# Reading the interface between a minibinder and LolB

The target was LolB, an outer-membrane lipoprotein from an unclassified gammaproteobacterium.

Target sequence: MKNYLILCCMFIASCMTMKSIDYNNKILERDTYFSSLDSWLITGRSYIKNEEFDVQSNFVWRYASDETELHLYGPFGINAIKLSASDKGIFINQNNNITSIDKNNHASQSILSWGKAYKSFNYWLLGLEDPNYPSKTIISEDGTISELNQRFWLVSYESYQWAGKVLIPKEIVLINDDFEIRIRVDSWRT

Starting binder: SKELFAKFIIIFFIFFGDDGDPDEEAVKFLIKIFLSQLGGNSDKYEEEFYKYFLKRLERSRERQ

In silico complex, binder last:
């Protein structure tokens, strides 16, 4: 009787292992592809709203050499903001008015230690969870995330699109306590 | 403009997030930087920035 129980558990564990291997392989393939990238860029449109405002903006989001750059702009380039972040600091450019938040004073050091949420967006925009934080995910059979709860954001991936051999998000909804951000990704480059 | 202000609010939450525990001096410094980019109606927007900042601080306290 004890030997049959041990044999049955080993058989059940083998069946569960085969199913887990299939899902893990699809997830691992996506993680491996995106981890191999030195740089990438997405462009698109964003729709941001809450009780007080409802704003549409074009965007460019670029990751390269451990630097993140965000460009928000309207029609004809009006109301444009360009922001970059790296280990050197955060730099904001609006109408050629350049301001920096760097580690040369104490208040900036506190801000730079606190202000690391953009690092998670580098994962979320690609349909990935940030491995450095707890998360809850719903994963589809094709290995893509359909829903992600991380860092007090609910991220819903309404659709994906082919970019060569990989699926990247096409329509993303990000919700926190203050507003909803809807993103449509128009282009992808590496 | 109202659109530019909204873009700075979004940048604030995208870059600084809704978690962590910033000190008040760091947030005041950050608000000054955003206001310097807005120009003209800075007094009007200062109160609006503090509204979002105070909501953020309140959530941090409740989560602890």
């Amino acid at each position: 009787m004890k030997n049959y129980l041990i044999l049955c558990c080993m058989f059940i564990a083998s069946c569960m292992t085969m199913k887990s291997i299939d899902y893990n392989n699809k997830i691992l393939e996506r993680d491996t592809y995106f981890s191999s990238l030195d740089s990438w860029l997405i462009t698109g449109r964003s729709y941001i709203k809450n009780e007080e405002f409802d704003v549409q903006s074009n965007f460019v989001w670029r990751y390269a050499s451990d630097e993140t750059e965000l460009h928000l702009y309207g029609p004809f380039g009006i109301n444009a903001i360009k922001l970059s972040a790296s280990d050197k600091g955060i730099f904001i450019n609006q109408n050629n008015n350049i301001t920096s938040i760097d580690k040369n004073n104490h208040a900036s050091q506190s801000i730079l230690s606190w202000g690391k949420a953009y690092k998670s967006f580098n994962y979320w925009l690609l349909g990935l969870e940030d491995p450095n934080y707890p998360s809850k995910t719903i994963i589809s059979e094709d290995g893509t995330i359909s829903e992600l709860n991380q860092r007090f954001w609910l991220v819903s991936y309404e659709s994906y699109q082919w970019a060569g051999k990989v699926l990247i998000p096409k329509e993303i909804v990000l919700i926190n306590d203050d507003f909803e951000i809807r993103i449509r990704v128009d282009s992808w480059r590496t | 403009s109202k659109e530019l202000f909204a873009k700075f609010i979004i940048i604030f939450f995208i870059f600084f997030g809704d978690d962590g525990d910033p000190d008040e001096e760091a947030v005041k410094f950050l608000i000054k930087i955003f206001l310097s980019q807005l120009g003209g109606n800075s007094d009007k927007y200062e109160e609006e920035f503090y509204k979002y900042f105070l909501k953020r601080l309140e959530r941090s306290r409740e989560r602890q």

The 64-residue binder had three helices. The first laid hydrophobic side chains against the target's strands, including Leu72, Ile81 and Leu83. The following loop and second helix met target Ile111 and Trp114, while the third helix faced acidic target loops at Glu52, Asp177 and Asp178.

All structures and binding outcomes here are computational predictions, not measurements, and only experiments could confirm them. Each variant was compared with the parent sequence, meaning the best design up to that point.

## 1. I11V + I14Y

I11V + I14Y was expected to hurt binding. Shortening binder Ile11 kept its contact with target Leu83 but lost Leu72 and Ile81. Tyr14 retained target Trp61 and Phe121 and added Leu70. Either thinner packing or a bulky, polar ring in hydrophobic surroundings could have been responsible.

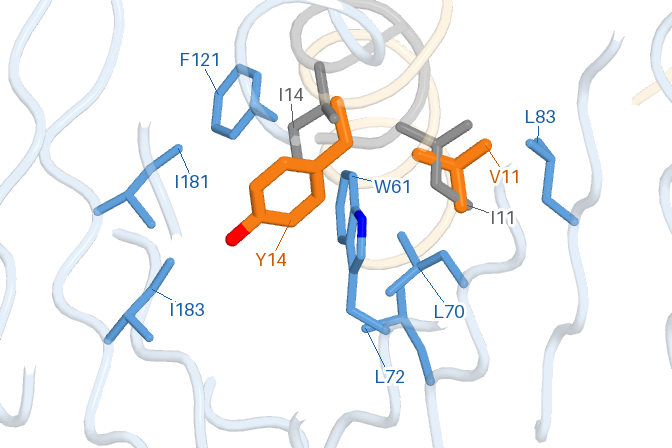
I11V and I14Y near target Trp61, Leu72, Leu83 and Phe121, with old side chains gray, new ones orange and target residues blue. Each close-up shows one of several predicted models, with close polar atoms joined by dashes; some don't hold up in repeat predictions, and the text doesn't count them.

## 2. F15W + I33T + R59K

Together, F15W + I33T + R59K were expected to hurt badly. Binder Trp15 reached target Thr68 and Ser84 but lost the backbone hydrogen bonds Phe15 had made with Lys116 and Ala117, perhaps because the larger ring displaced the helix end. Thr33 lost target Ile101, and Lys59 lost the salt bridge to Asp177. No single cause could be assigned.

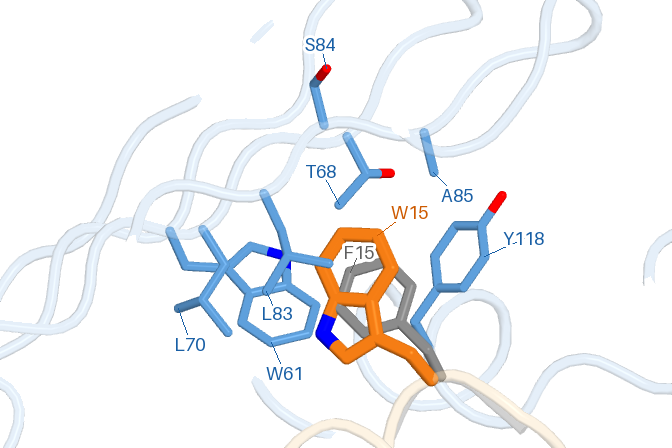
F15W among target Leu70, Leu83, Ala85 and Tyr118.

## 3. I10A

I10A left predicted binding about the same. Alanine lost target Phe53 but still touched Ile48 and Phe179, and binder Phe13 gained target Trp153. A large side chain seemed unnecessary here, and the parent sequence was retained.

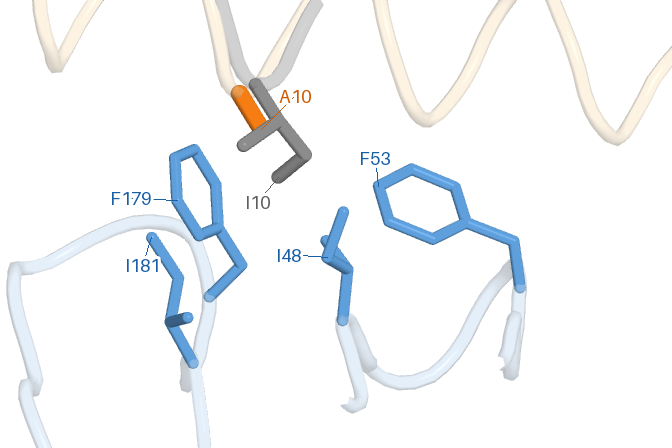
I10A beside target Ile48, Phe53 and Phe179.

## 4. L4I

Little change was expected from L4I. The binder's new isoleucine still packed against target Asn79 and Ile81, losing only Gln94. The two similarly hydrophobic isomers appeared interchangeable, and leucine stayed.

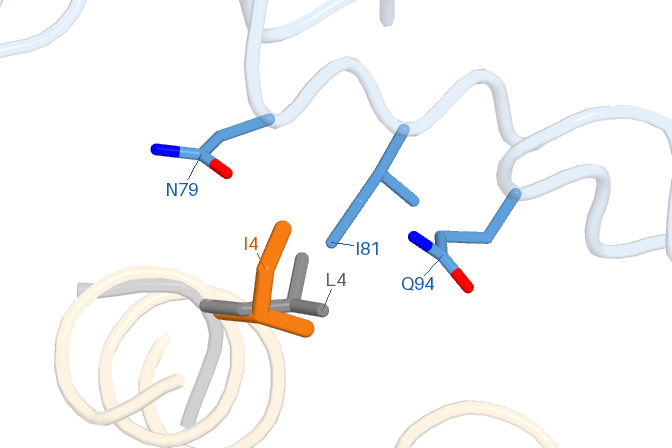
L4I next to target Asn79, Ile81 and Gln94.

## 5. D18N + F34L

The pair D18N + F34L was expected to hurt. Neutralizing binder Asp18 removed a like-charge approach to target Asp177 and Asp178, and the asparagine settled against Trp114. Leu34, however, only grazed target Ile92, where phenylalanine had packed. That loss may have outweighed any electrostatic relief, though neither substitution was tried alone.

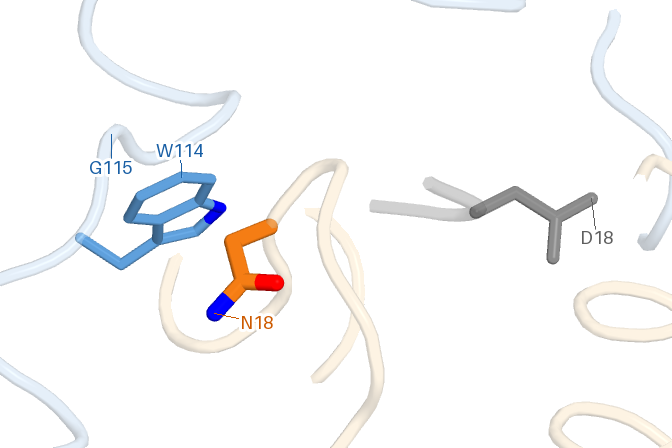
D18N near target Trp114 and Gly115, with the old binder overlaid on the new pose.

## 6. F8Y

F8Y was expected to help, and it entered the parent sequence. Binder Phe8 had touched only target Ile81. Tyrosine kept that contact, added packing with Ile92 and Gln94, and hydrogen-bonded to Gln94. It probably suited the site because its ring could cover hydrophobic side chains while its hydroxyl met a polar neighbor.

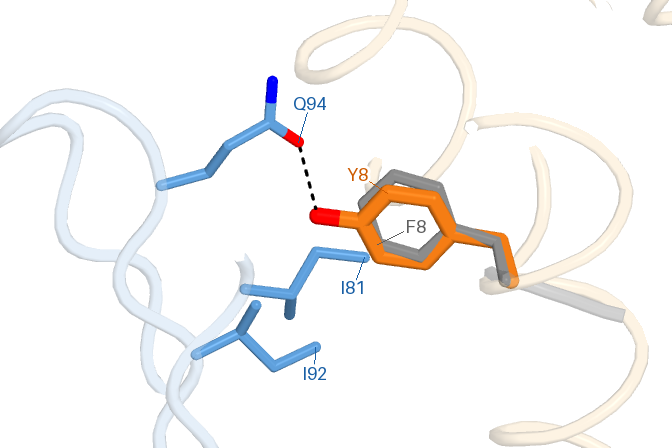
F8Y against target Ile81, Ile92 and Gln94.

## 7. Y8Q + A26W

Y8Q + A26W was expected to hurt severely. Binder Gln8 preserved the hydrogen bond to target Gln94 but gave up all of the ring's packing. Trp26 added target Ala107 and Ser110 to alanine's contacts, while binder Phe29 lost target Ile111. The hydrogen bond may have been insufficient without the ring, or the tryptophan may have crowded the second helix.

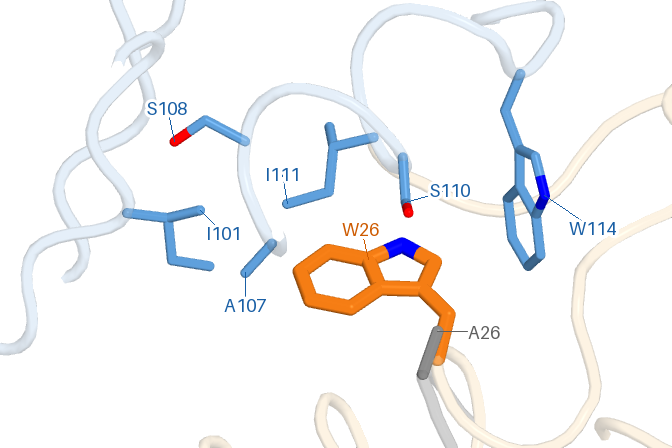
A26W beside target Ala107, Ser110, Ile111 and Trp114.

## 8. A26D

With A26D, predicted binding hardly moved. Binder Asp26 kept alanine's contacts with target Ile111 and Trp114 and added a hydrogen bond to Ser110. The cost of partly shielding a charge from water may have offset that bond. The substitution was not kept at this stage.

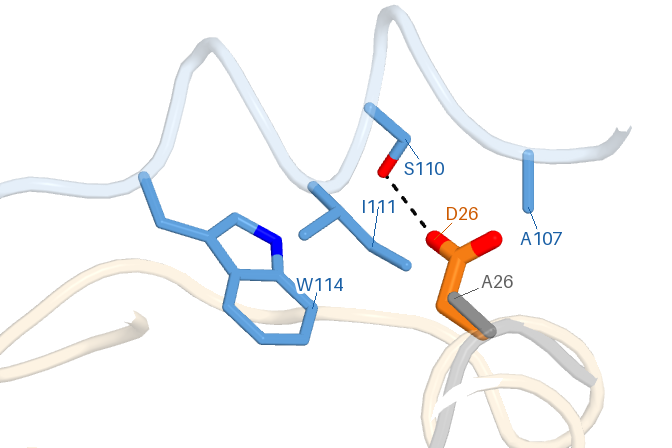
A26D near target Ser110, Ile111 and Trp114.

## 9. L4Q + I10Y + F13K

Considerable harm was expected from L4Q + I10Y + F13K. Binder Gln4 lost target Ile81 and Gln94. Tyr10 hydrogen-bonded to target Ser46 and reached Leu72 but left Phe179 and Ile181. Lys13 still touched target Phe179 and formed a salt bridge with Asp178. The new polar interactions apparently could not repay the disruption of the first helix's hydrophobic face.

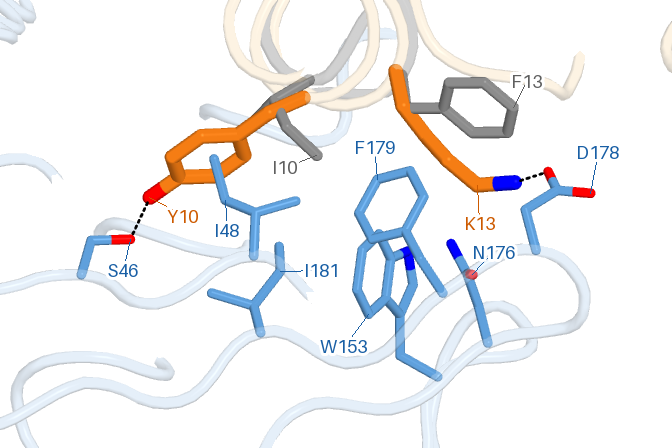
I10Y and F13K near target Ser46, Ile48, Asp178 and Phe179.

## 10. L57V

L57V was expected neither to help nor to hurt, and it was set aside. Binder Leu57 had only brushed target Trp114, and valine made no lasting contact, so there was probably little to lose.

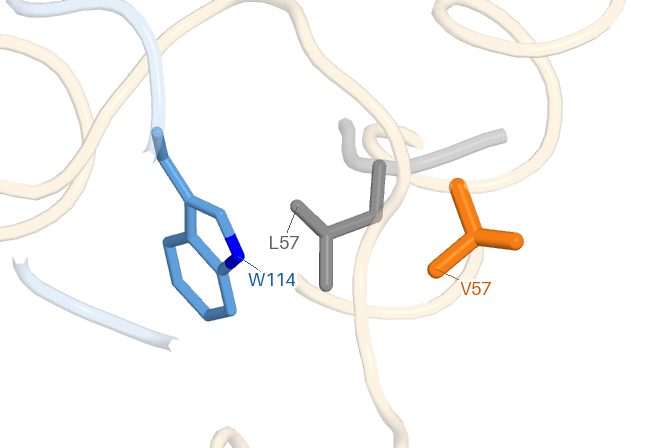
L57V with target Trp114.

## 11. P22L + Q37K

P22L + Q37K was expected to help, and both substitutions were carried forward. Binder Pro22 had no persistent contact in the parent sequence, whereas leucine packed against target Trp114. Lys37 preserved glutamine's interactions with target Gln94 and Thr99 and added a hydrogen bond to the Asn97 backbone. Covering an aromatic ring and reaching a backbone carbonyl were both plausible gains, but their contributions were not separated.

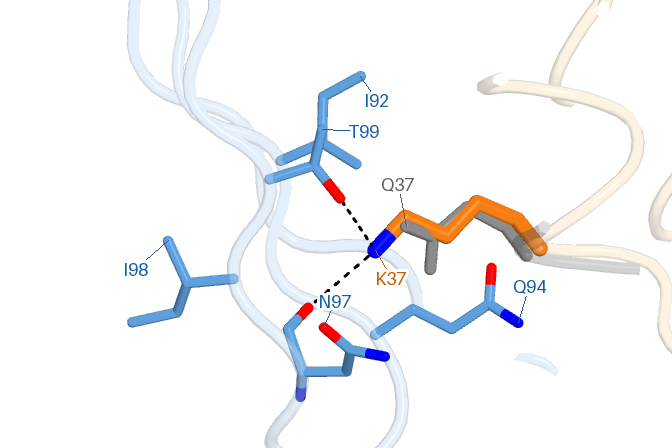
Q37K beside target Gln94, Asn97 and Thr99.

## 12. I10V + I14V

No appreciable effect was expected from I10V + I14V, so the parent sequence stood. Binder Val10 lost only target Ile181. Val14 retained packing with target Trp61, Tyr118 and Phe121, along with the backbone hydrogen bonds to Ala117 and Tyr118. Both sites seemed to tolerate a smaller aliphatic side chain.

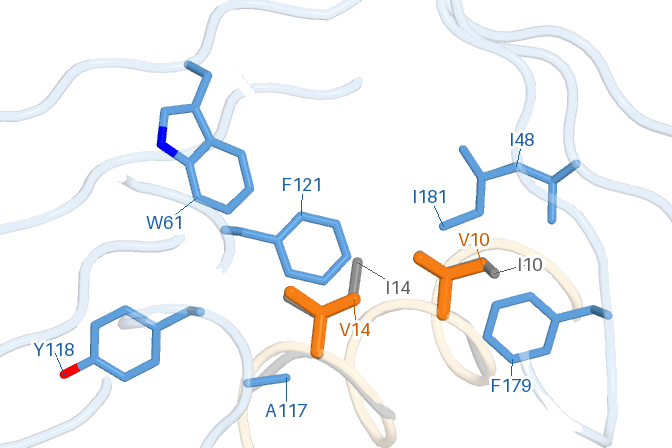
I10V and I14V among target Ile48, Trp61, Tyr118, Phe121 and Phe179.

## 13. I10A + A26D + E48K

The combination I10A + A26D + E48K was expected to help and became the parent sequence. Binder Ala10 kept target Ile48 and Phe179 while losing Ile181, and Asp26 again hydrogen-bonded to target Ser110. At binder position 48, lysine turned a like-charge approach to target Glu52 into a salt bridge. Since I10A and A26D had each been neutral earlier, the charge reversal was a likely contributor. However, it was never tried alone, and the three could have acted jointly.

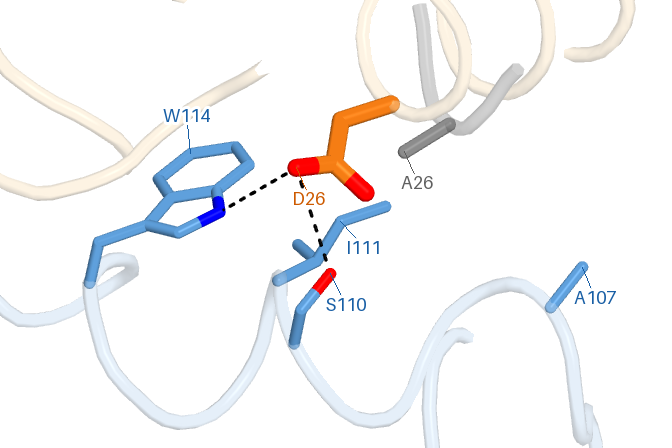
A26D alongside target Ser110, Ile111 and Trp114.

## 14. F5R

On its own, F5R was expected to hurt greatly. Binder Phe5 had packed against target Phe53, and arginine exchanged this for a salt bridge with Glu52. The aromatic contact was apparently worth much more, perhaps because binder Lys48 and Lys51 already paired with that glutamate.

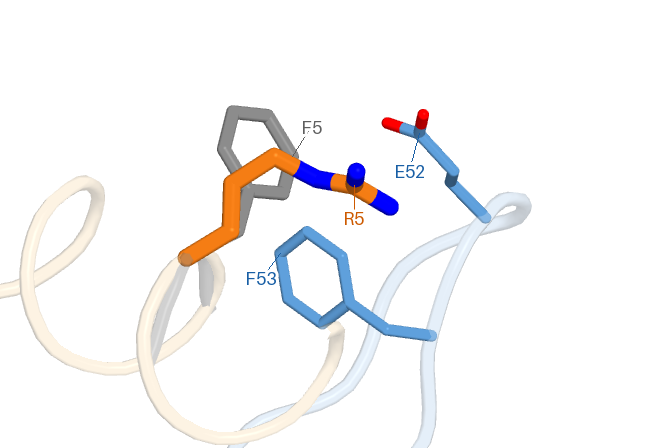
F5R next to target Glu52 and Phe53.

## 15. D21N

D21N made no real difference to predicted binding and was not adopted. This binder loop residue traded a backbone hydrogen bond with target Trp114 for one with Ser110, seemingly an even exchange.

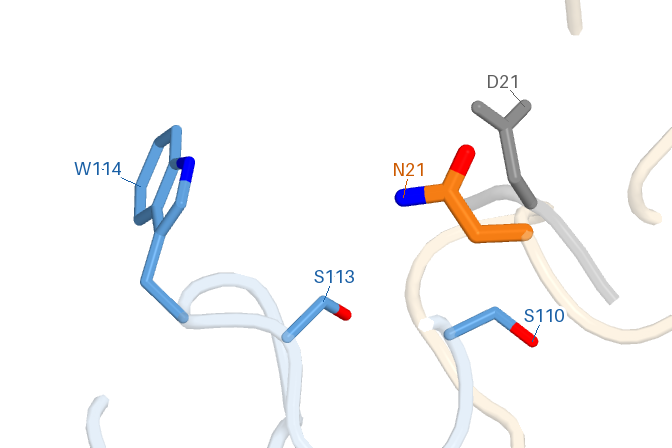
D21N near target Ser110 and Trp114.

## 16. R59K + S60M

R59K + S60M was expected to be roughly neutral, leaving the parent sequence in place. Binder Lys59 kept the salt bridge to target Asp177 but lost Asp178, and neither serine nor methionine at position 60 engaged the target consistently. This tolerance suggested that the damage in variant 2 owed more to F15W or I33T.

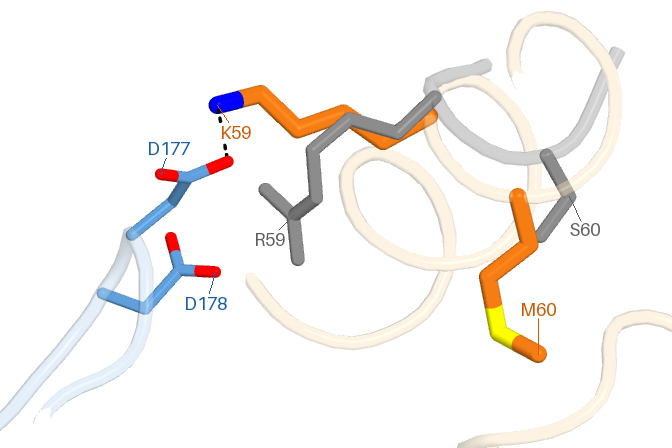
R59K and S60M near target Asp177 and Asp178.

## The final design and what LolB favors

The best design was variant 13, carrying F8Y + I10A + P22L + A26D + Q37K + E48K. It was predicted to bind far better than the starting design, with a confidently modelled interface.

Final binder: SKELFAKYIAIFFIFFGDDGDLDEEDVKFLIKIFLSKLGGNSDKYEEKFYKYFLKRLERSRERQ

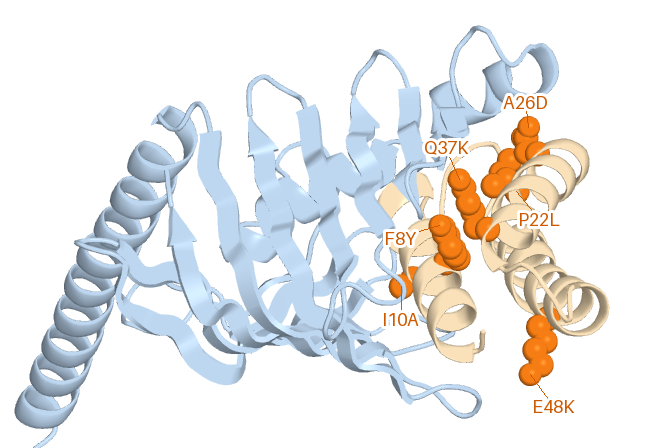
The final complex, with the target pale blue, the binder pale orange and side chains that differ from the start as orange spheres.

The predictions favored a largely hydrophobic first helix. The clearest evidence supported binder Phe5 against target Phe53, and binder Tyr8 covering target Ile81 and Ile92 while hydrogen-bonding to Gln94. Binder Ile11, Phe13, Phe15 and Phe16 completed this face, though their individual worth was not isolated. Position 10 accepted alanine, valine or isoleucine, and positions 4 and 14 tolerated similar aliphatic replacements.

Around that core, the favored design placed a hydrophobic residue at binder position 22 against target Trp114 and a long hydrogen-bond donor at 37 near target Asn97 and Thr99. Positive charges at binder positions 48, 51, 59 and 63 faced the acidic target loops.

The predictions argued most directly against trading the aromatic contact at position 5 for a salt bridge. With less certainty, because the substitutions came in groups, they disfavored bulkier rings at binder positions 10, 14, 15 and 26, polar replacements at 4, 13 and 33, and reduced packing at 8, 11 and 34.